Designing a nanobody against endoribonuclease L-PSP

The target is endoribonuclease L-PSP from Actinomycetes, and the sequence used here may represent one domain of the protein.

Target sequence: MPRRIISTPDAPEYTGYSQAVKVGNTVYVAGTVGVDLATGELAGPTVQEQTRQSLRNCQTILRAGGAELSDAVMVHTLLMRPEDADGVIEVFEEFFPDVRPPRCVSKLGVDRPGILVSIAMVAVTE

Starting nanobody: QVQLVETGGGLVQPGGSLRLSCTASGFRSGPFETTWYRQAPGKQRELVAVISGTGETINYTDSVRGRFTISRDNTKNMVYLQMNSLKPEDTAVYYCNVLLDDSWGQGTQVTVSS

In silico complex, binder last:
């Protein structure tokens, strides 16, 4: 199946990798941080603020690939601090109130000032 | 394709000055918070200075505070690092990066010879 690079100016853009790649009916979304494009900064200092914005950014990228957050079949949560796990769960309950996708949690391997969370996911349509 | 390019490095004597430039191109949104980092041979990359997208919030690592000045000109998509009173321990490759991009450019070499 041919790969399609997903790119939208409405979500954070990166110099070293794509926002997402689509193969057939599957969209692979790269690790996505909670930057608010209106300000050019992280949405806030808390993991809840950053998770909420990261999920919105993921939804924007997914929509550019013809998918929705409700199509997520696997979510990787990359955390800077283990104590923030409950804050991520709070936000996931807001965004996935009915059926939550499978999720794993890993340590965020890139130490950048202010980042608390990055979210990658796989979504499958139909 | 988005790109960040660092320029302005060189060889300078202790006490001297250099001005580094970070040029952003290809971004369809922004301006973004931008950070200067540096990496000396055999050492981990360390934060030097941070400037917000608007330029209103600025922070420095303690070892450069008072000697380095970060600034930006958003009409040119440029971020600058003015380095004064340079010391041999400032010798490193300097990199600029926007807010959370985990990719690095080639950087610009600053060498302060003693």
């Amino acid at each position: 199946m041919p790969r399609r690079i997903i790119s939208t100016p409405d979500a954070p853009e990166y110099t070293g990798y794509s926002q997402a790649v689509k193969v057939g009916n599957t969209v692979y979304v790269a690790g996505t941080v909670g930057v608010d494009l209106a300000t050019g900064e992280l949405a806030g200092p808390t993991v809840q603020e950053q998770t909420r914005q990261s999920l919105r950014n993921c939804q924007t990228i997914l929509r550019a690939g013809g998918a929705e957050l409700s199509d997520a079949v696997m979510v990787h949560t990359l955390l800077m601090r283990p104590e923030d796990a409950d804050g991520v769960i709070e936000v996931f309950e807001e965004f996935f109130p009915d059926v939550r996708p499978p999720r794993c949690v890993s340590k965020l391997g890139v130490d950048r000032p202010g980042i608390l969370v990055s979210i990658a996911m796989v979504a499958v349509t139909e | 394709q988005v790109q960040l390019v660092e320029t302005g490095g060189g060889l300078v004597q202790p006490g001297g000055s250099l001005r580094l430039s970070c040029t952003a191109s290809g971004f369809r949104s922004g301006p973004f918070e931008t950070t200067w980092y540096r990496q000396a041979p055999g050492k981990q990359r360390e934060l030097v200075a941070v400037i917000s997208g608007t330029g209103e919030t600025i922070n420095y690592t303690d070892s450069v505070r008072g000697r380095f000045t970060i600034s930006r000109d958003n009409t040119k998509n440029m971020v600058y690092l003015q380095m004064n009173s340079l010391k041999p321990e400032d010798t490193a490759v300097y990199y600029c990066n926007v807010l959370l991009d985990d990719s690095w450019g080639q950087g610009t070499q600053v060498t302060v010879s003693s």

The site lies in the target's loops and takes in parts of the stretches S7 to Y17, V33 to L42 and V110 to I115. The binder is a 114-residue nanobody, with three variable loops (CDR1, CDR2 and CDR3) on a supporting framework. Numbering runs sequentially along each chain and follows no antibody scheme.

All structures and changes in binding described here are a computational model's predictions, not experimental observations. Each variant is built on and compared with the template, meaning the best design so far.

Variant 1. S29Y replaces a small polar residue in the binder's CDR1 with a large aromatic one. The starting design cannot be placed reliably on the target, so S29 has no known partners. The variant scores below the template and is dropped. Its placement is also uncertain, leaving no contacts to explain the result.

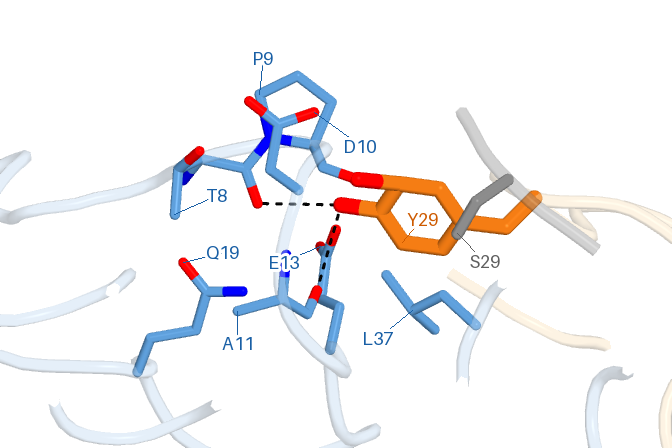
S29Y near target P9, E13 and L37, with the old side chain gray, the new one orange and target residues blue, as in all close-ups. Only one of the repeated predictions is pictured each time, with dashes for its possible hydrogen bonds; some don't hold up in repeat predictions, and the text doesn't count them.

Variant 2. L100G and D101K remove a hydrophobic side chain and reverse a charge in CDR3, at positions whose contacts are undefined. The pair is inferior by the score and is not kept. No dependable binding arrangement emerges, and the effects of the two substitutions cannot be separated.

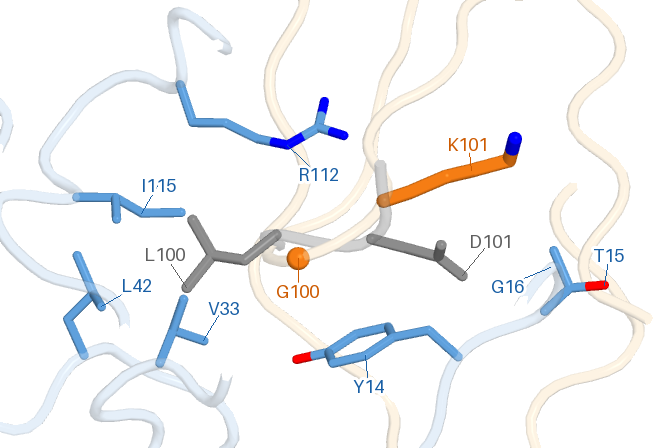
L100G and D101K, shown with target Y14, T15, R112 and I115.

Variant 3. L99F exchanges a CDR3 leucine, which has no assignable partners, for a bulkier aromatic residue. This is predicted to destabilize the complex, so leucine stays. Without a trustworthy structure, the cause remains open.

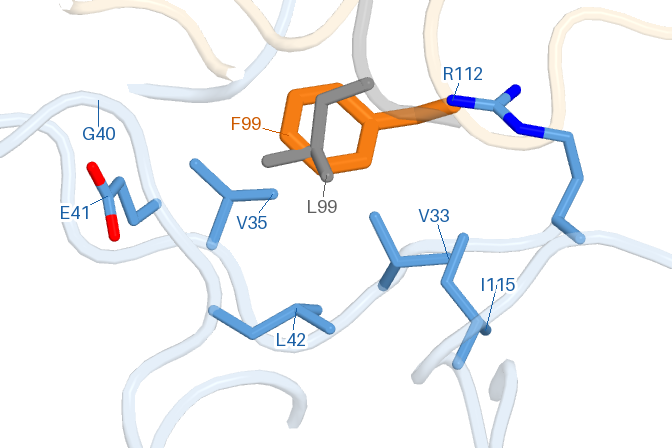
L99F among target V33, V35, L42 and I115.

Variant 4. F27M swaps a CDR1 ring for a flexible chain, while N97G removes an amide from CDR3. Neither original residue can be located against the target. The variant scores below the template and is set aside. Its docking is unresolved too, and either substitution could be responsible.

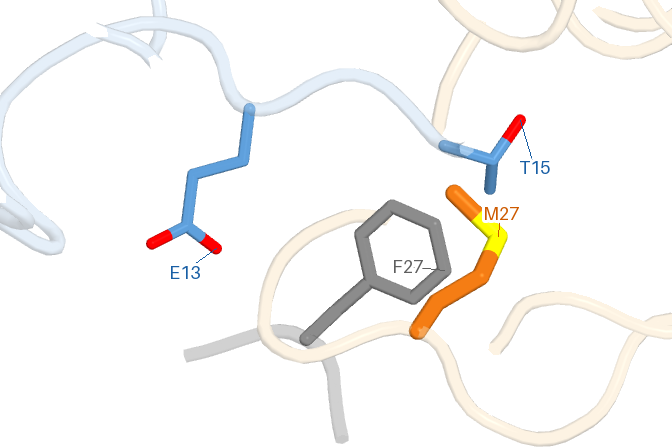
F27M beside target E13 and T15.

Variant 5. D101E lengthens an acidic CDR3 side chain, of unknown contacts, by one methylene group. By the score the result is inferior, and aspartate is retained. Preserving the charge is evidently not enough, but the modelled complex is too uncertain to say why.

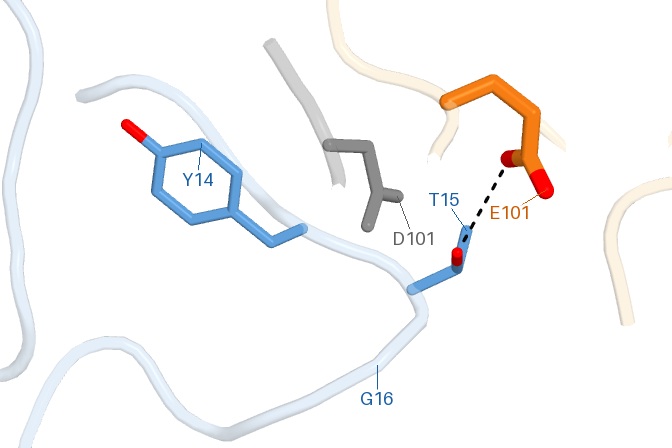
D101E with target Y14, T15 and G16.

Variant 6. R28L puts a hydrophobic residue in place of a positively charged one in CDR1, again with no established partners. The substitution is predicted to destabilize the complex and is discarded. The binder still has no settled position from which to infer a reason.

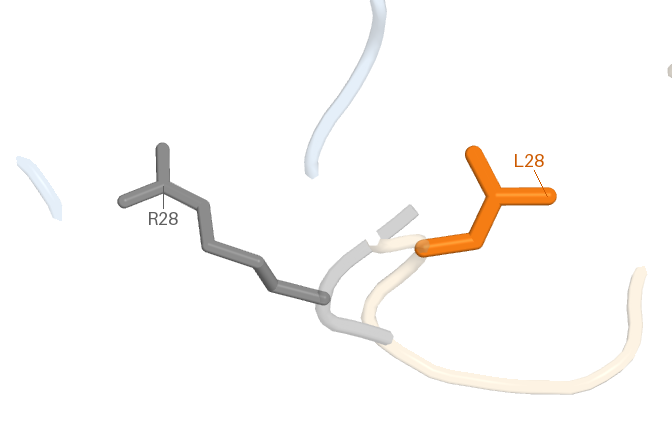
R28L, with the old binder overlaid on the new pose and no target residue near enough to draw.

Variant 7. L100P restricts the CDR3 backbone, and D102M replaces a nearby negative charge with a flexible hydrophobic chain. Neither old residue has defined contacts. The variant scores far above the template and takes its place. The binder now has a definite interface: P100 rests against target P12, while M102 lies against target Y17, V110, R112 and I115 and forms a backbone hydrogen bond to Y17. Methionine plausibly suits this largely nonpolar patch better than aspartate, and proline may steady the loop, although neither substitution is tested alone.

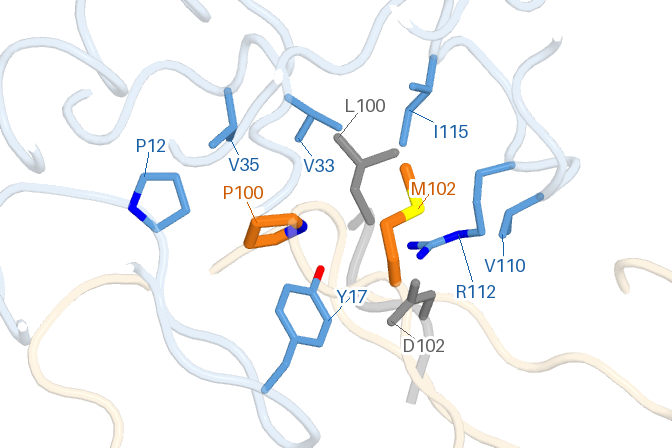
L100P and D102M amid target P12, Y17, V110, R112 and I115.

Variant 8. D101N removes a charge while keeping nearly the same shape. In the new template, binder D101 touches target Y14 and T15, hydrogen-bonds to the side chain and backbone of T15, and bonds to target R112 through its own backbone. The variant is inferior by the score, so D101 remains. N101 keeps these hydrogen bonds but loses Y14. Among other shifts, the bonds from binder N97 to target R112 and from binder M102 to target Y17 disappear, suggesting that aspartate helps position the surrounding loop.

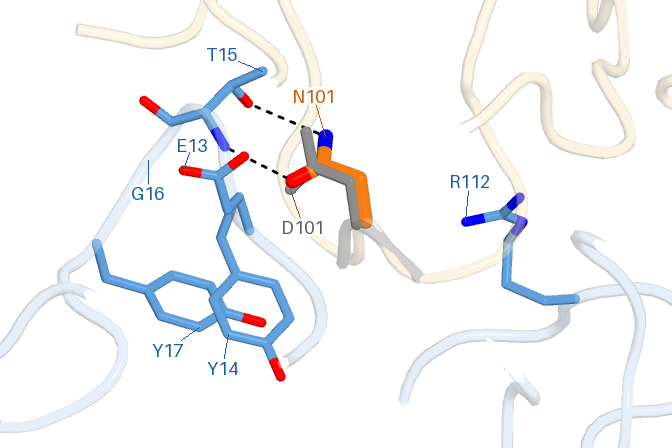
D101N alongside target Y14, T15, Y17 and R112.

Variant 9. S103R introduces a long, positive side chain into CDR3. The serine it replaces hydrogen-bonds to target T15 and the backbone of G16, and sits against Y17. The change is predicted to destabilize the complex and is not carried forward. R103 merely leans on T15, and binder L4 and F27 lose touch with that residue. Arginine is probably too large to reproduce serine's close polar fit.

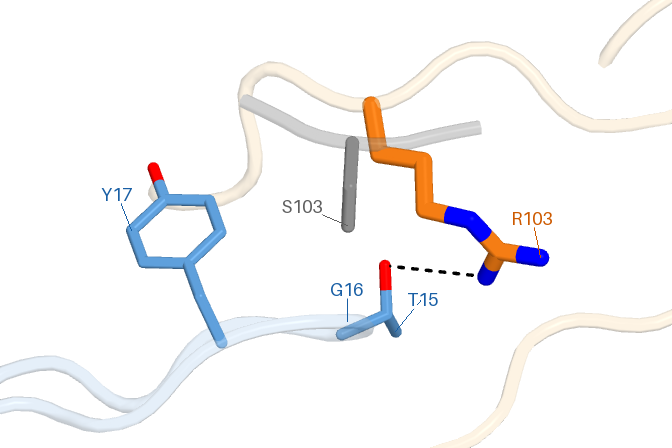
S103R next to target T15, G16 and Y17.

Variant 10. S52K places a lysine in CDR2, where the serine only grazes target E41. This variant is superior by the score and becomes the template. K52 lies along E41 and forms a salt bridge with it, a close pairing of opposite charges. Greater reach and a complementary charge are the likely benefits.

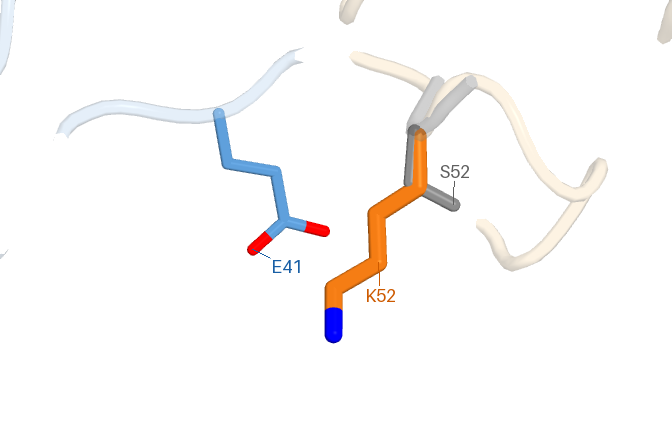
S52K and target E41.

Variant 11. R28L is tried again, now on a template in which the arginine's partners are visible. Binder R28 hydrogen-bonds to target S7, rests on P9 and E13, and engages E13 through a salt bridge and a backbone hydrogen bond. The variant scores far below the template, which keeps R28. No reliable placement survives. Leucine can supply neither the charge nor the side-chain hydrogen bonding, so the arginine probably serves as an anchor for CDR1.

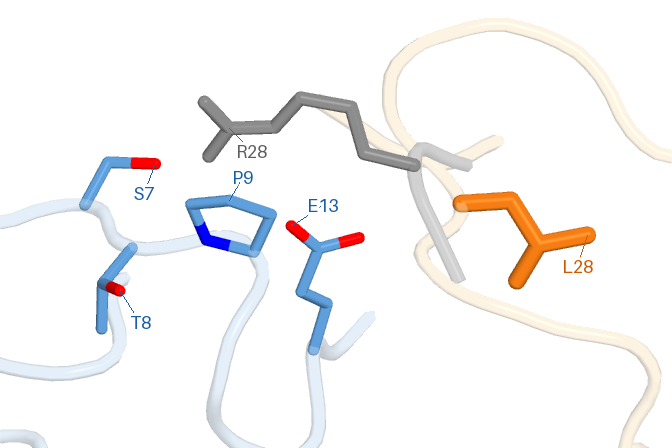
R28L with target S7, T8, P9 and E13.

Variant 12. P100Q replaces the CDR3 proline, which touches target P12, with a longer polar residue. The substitution is predicted to stabilize the complex and joins the template. Q100 retains P12, reaches target Y14 and hydrogen-bonds to the backbone of target E13. These gains appear to outweigh the loss of the K52 salt bridge, the bond from binder N97 to target R112, and the contact of binder Y37 with target P113. Proline is thus not required to maintain the modelled interface.

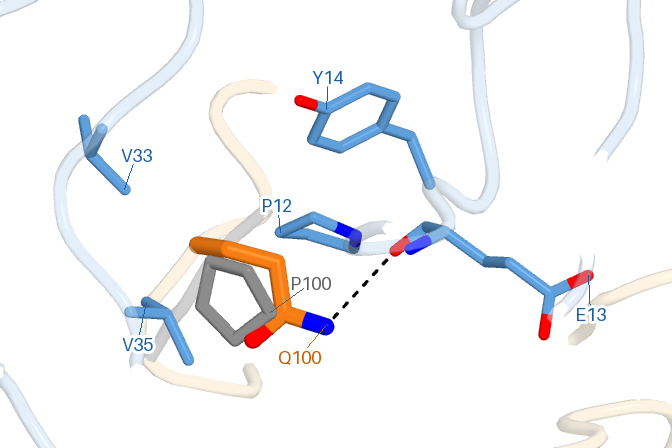
P100Q near target P12, E13 and Y14.

Variant 13. L99M and S103G alter CDR3 together. Binder L99 nestles against target V35, E41, L42 and I115, while S103 hydrogen-bonds to target T15 and G16 and touches Y17. The combination is far inferior by the score, and neither substitution is kept. M99 holds on to the hydrophobic partners but loses E41, and G103 makes no lasting contact. Losing the serine hydroxyl and loosening the backbone could be costly, but this variant alone cannot apportion the effect.

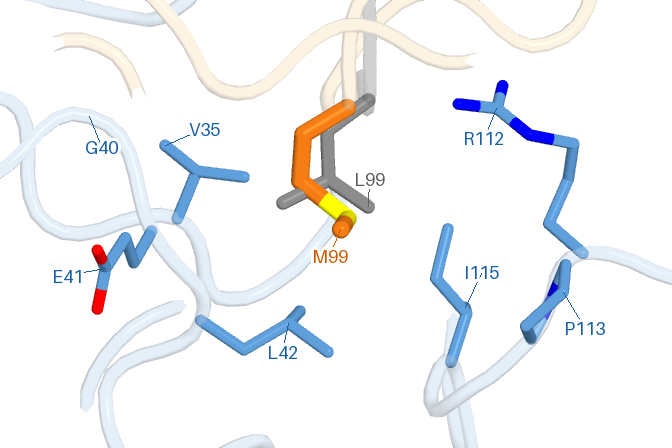
L99M, one of the paired substitutions, with target V35, E41, L42 and I115.

Variant 14. L99M is now made alone, changing the leucine that meets target V35, E41, L42 and I115. It scores below the template, so L99 stays. M99 contacts V35, E41 and L42 but no longer I115, which suggests that branched leucine fills this space better than an unbranched chain. The penalty is smaller than in variant 13, implying that S103G adds a cost of its own there.

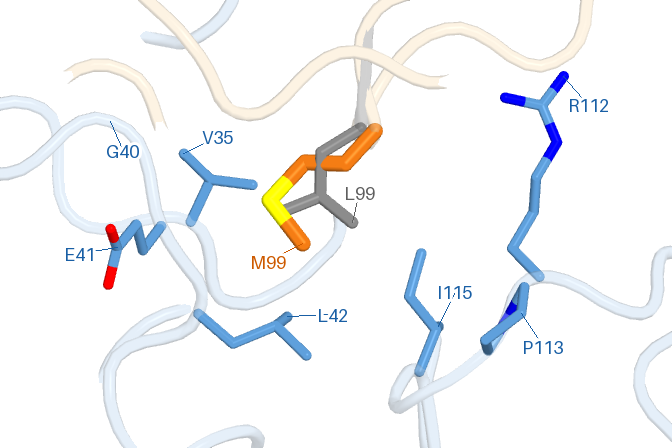
L99M alone, surrounded by target V35, E41, L42 and I115.

Variant 15. R28P puts proline at the CDR1 position where arginine bonds to target S7 and E13 and lies against P9. It is predicted to destabilize the complex greatly and is rejected. P28 still touches P9 and E13, but the hydrogen bonds and salt bridge are gone, as expected for a residue with no charge or backbone NH. Binder F27 and Q100 also lose their links to E13. Taken with R28L, this suggests that nonpolar contact cannot replace arginine's polar interactions.

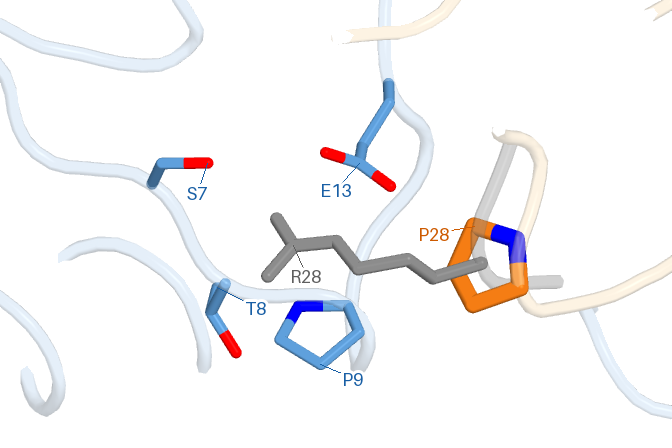
R28P beside target S7, T8, P9 and E13.

Variant 16. K52Y brings an aromatic ring to the CDR2 position that touches target E41, and L99V shortens the CDR3 side chain lying against target V35, E41, L42 and I115. The variant scores far below the template and is not adopted. Its position on the target becomes uncertain, so new contacts cannot be assigned. Valine may be too short for the patch, or tyrosine may fit poorly beside E41, but neither is tested separately.

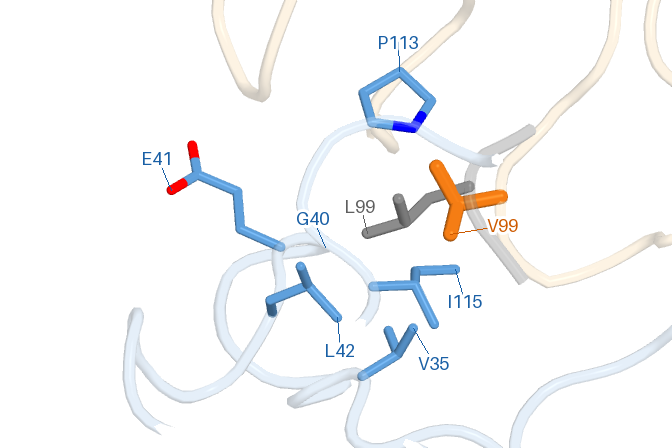
L99V, with the variant overlaid on the earlier design's pose, near target V35, E41, L42 and I115.

The best design overall is variant 12, which carries S52K, L100Q and D102M relative to the starting nanobody. It scores far above the start, and its interface is predicted with confidence.

Final nanobody: QVQLVETGGGLVQPGGSLRLSCTASGFRSGPFETTWYRQAPGKQRELVAVIKGTGETINYTDSVRGRFTISRDNTKNMVYLQMNSLKPEDTAVYYCNVLQDMSWGQGTQVTVSS

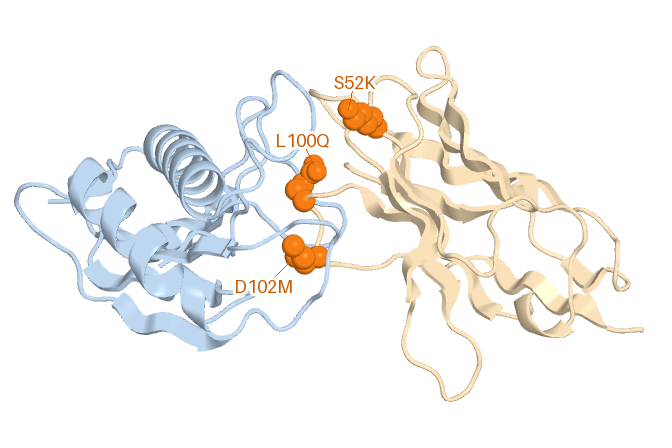
The whole final complex, with the target pale blue, the binder pale orange and the side chains that differ from the start as orange spheres.

Against this target, the predictions favor a CDR3 that combines hydrophobic packing with closely fitted hydrogen bonds. Binder position 99 prefers leucine against target V35, L42 and I115, and methionine at 102 suits the surface formed by target Y17, V110 and R112, although its benefit is seen only in a paired substitution. The polar positions read the target loop from P12 to Y17: glutamine at 100 reaches the E13 backbone, aspartate at 101 bonds to T15, and a small serine at 103 bonds to T15 and G16.

Outside CDR3, the predictions strongly favor arginine at binder position 28, facing target S7 and E13. They also favor lysine at 52 beside target E41, even though its salt bridge does not persist. Binder F32 against target V35, L37 and G40, and framework residues such as V2 and W104, extend the modelled interface, but their importance is untested.

The changes to avoid, by these predictions, are nonpolar replacements at binder position 28, reshaping the leucine at 99, neutralizing or lengthening the aspartate at 101, and exchanging the serine at 103 for a bulky residue or, probably, for glycine. Even conservative substitutions at 99 and 101 score below their templates, so the exact side chain appears to matter as well as its chemical class.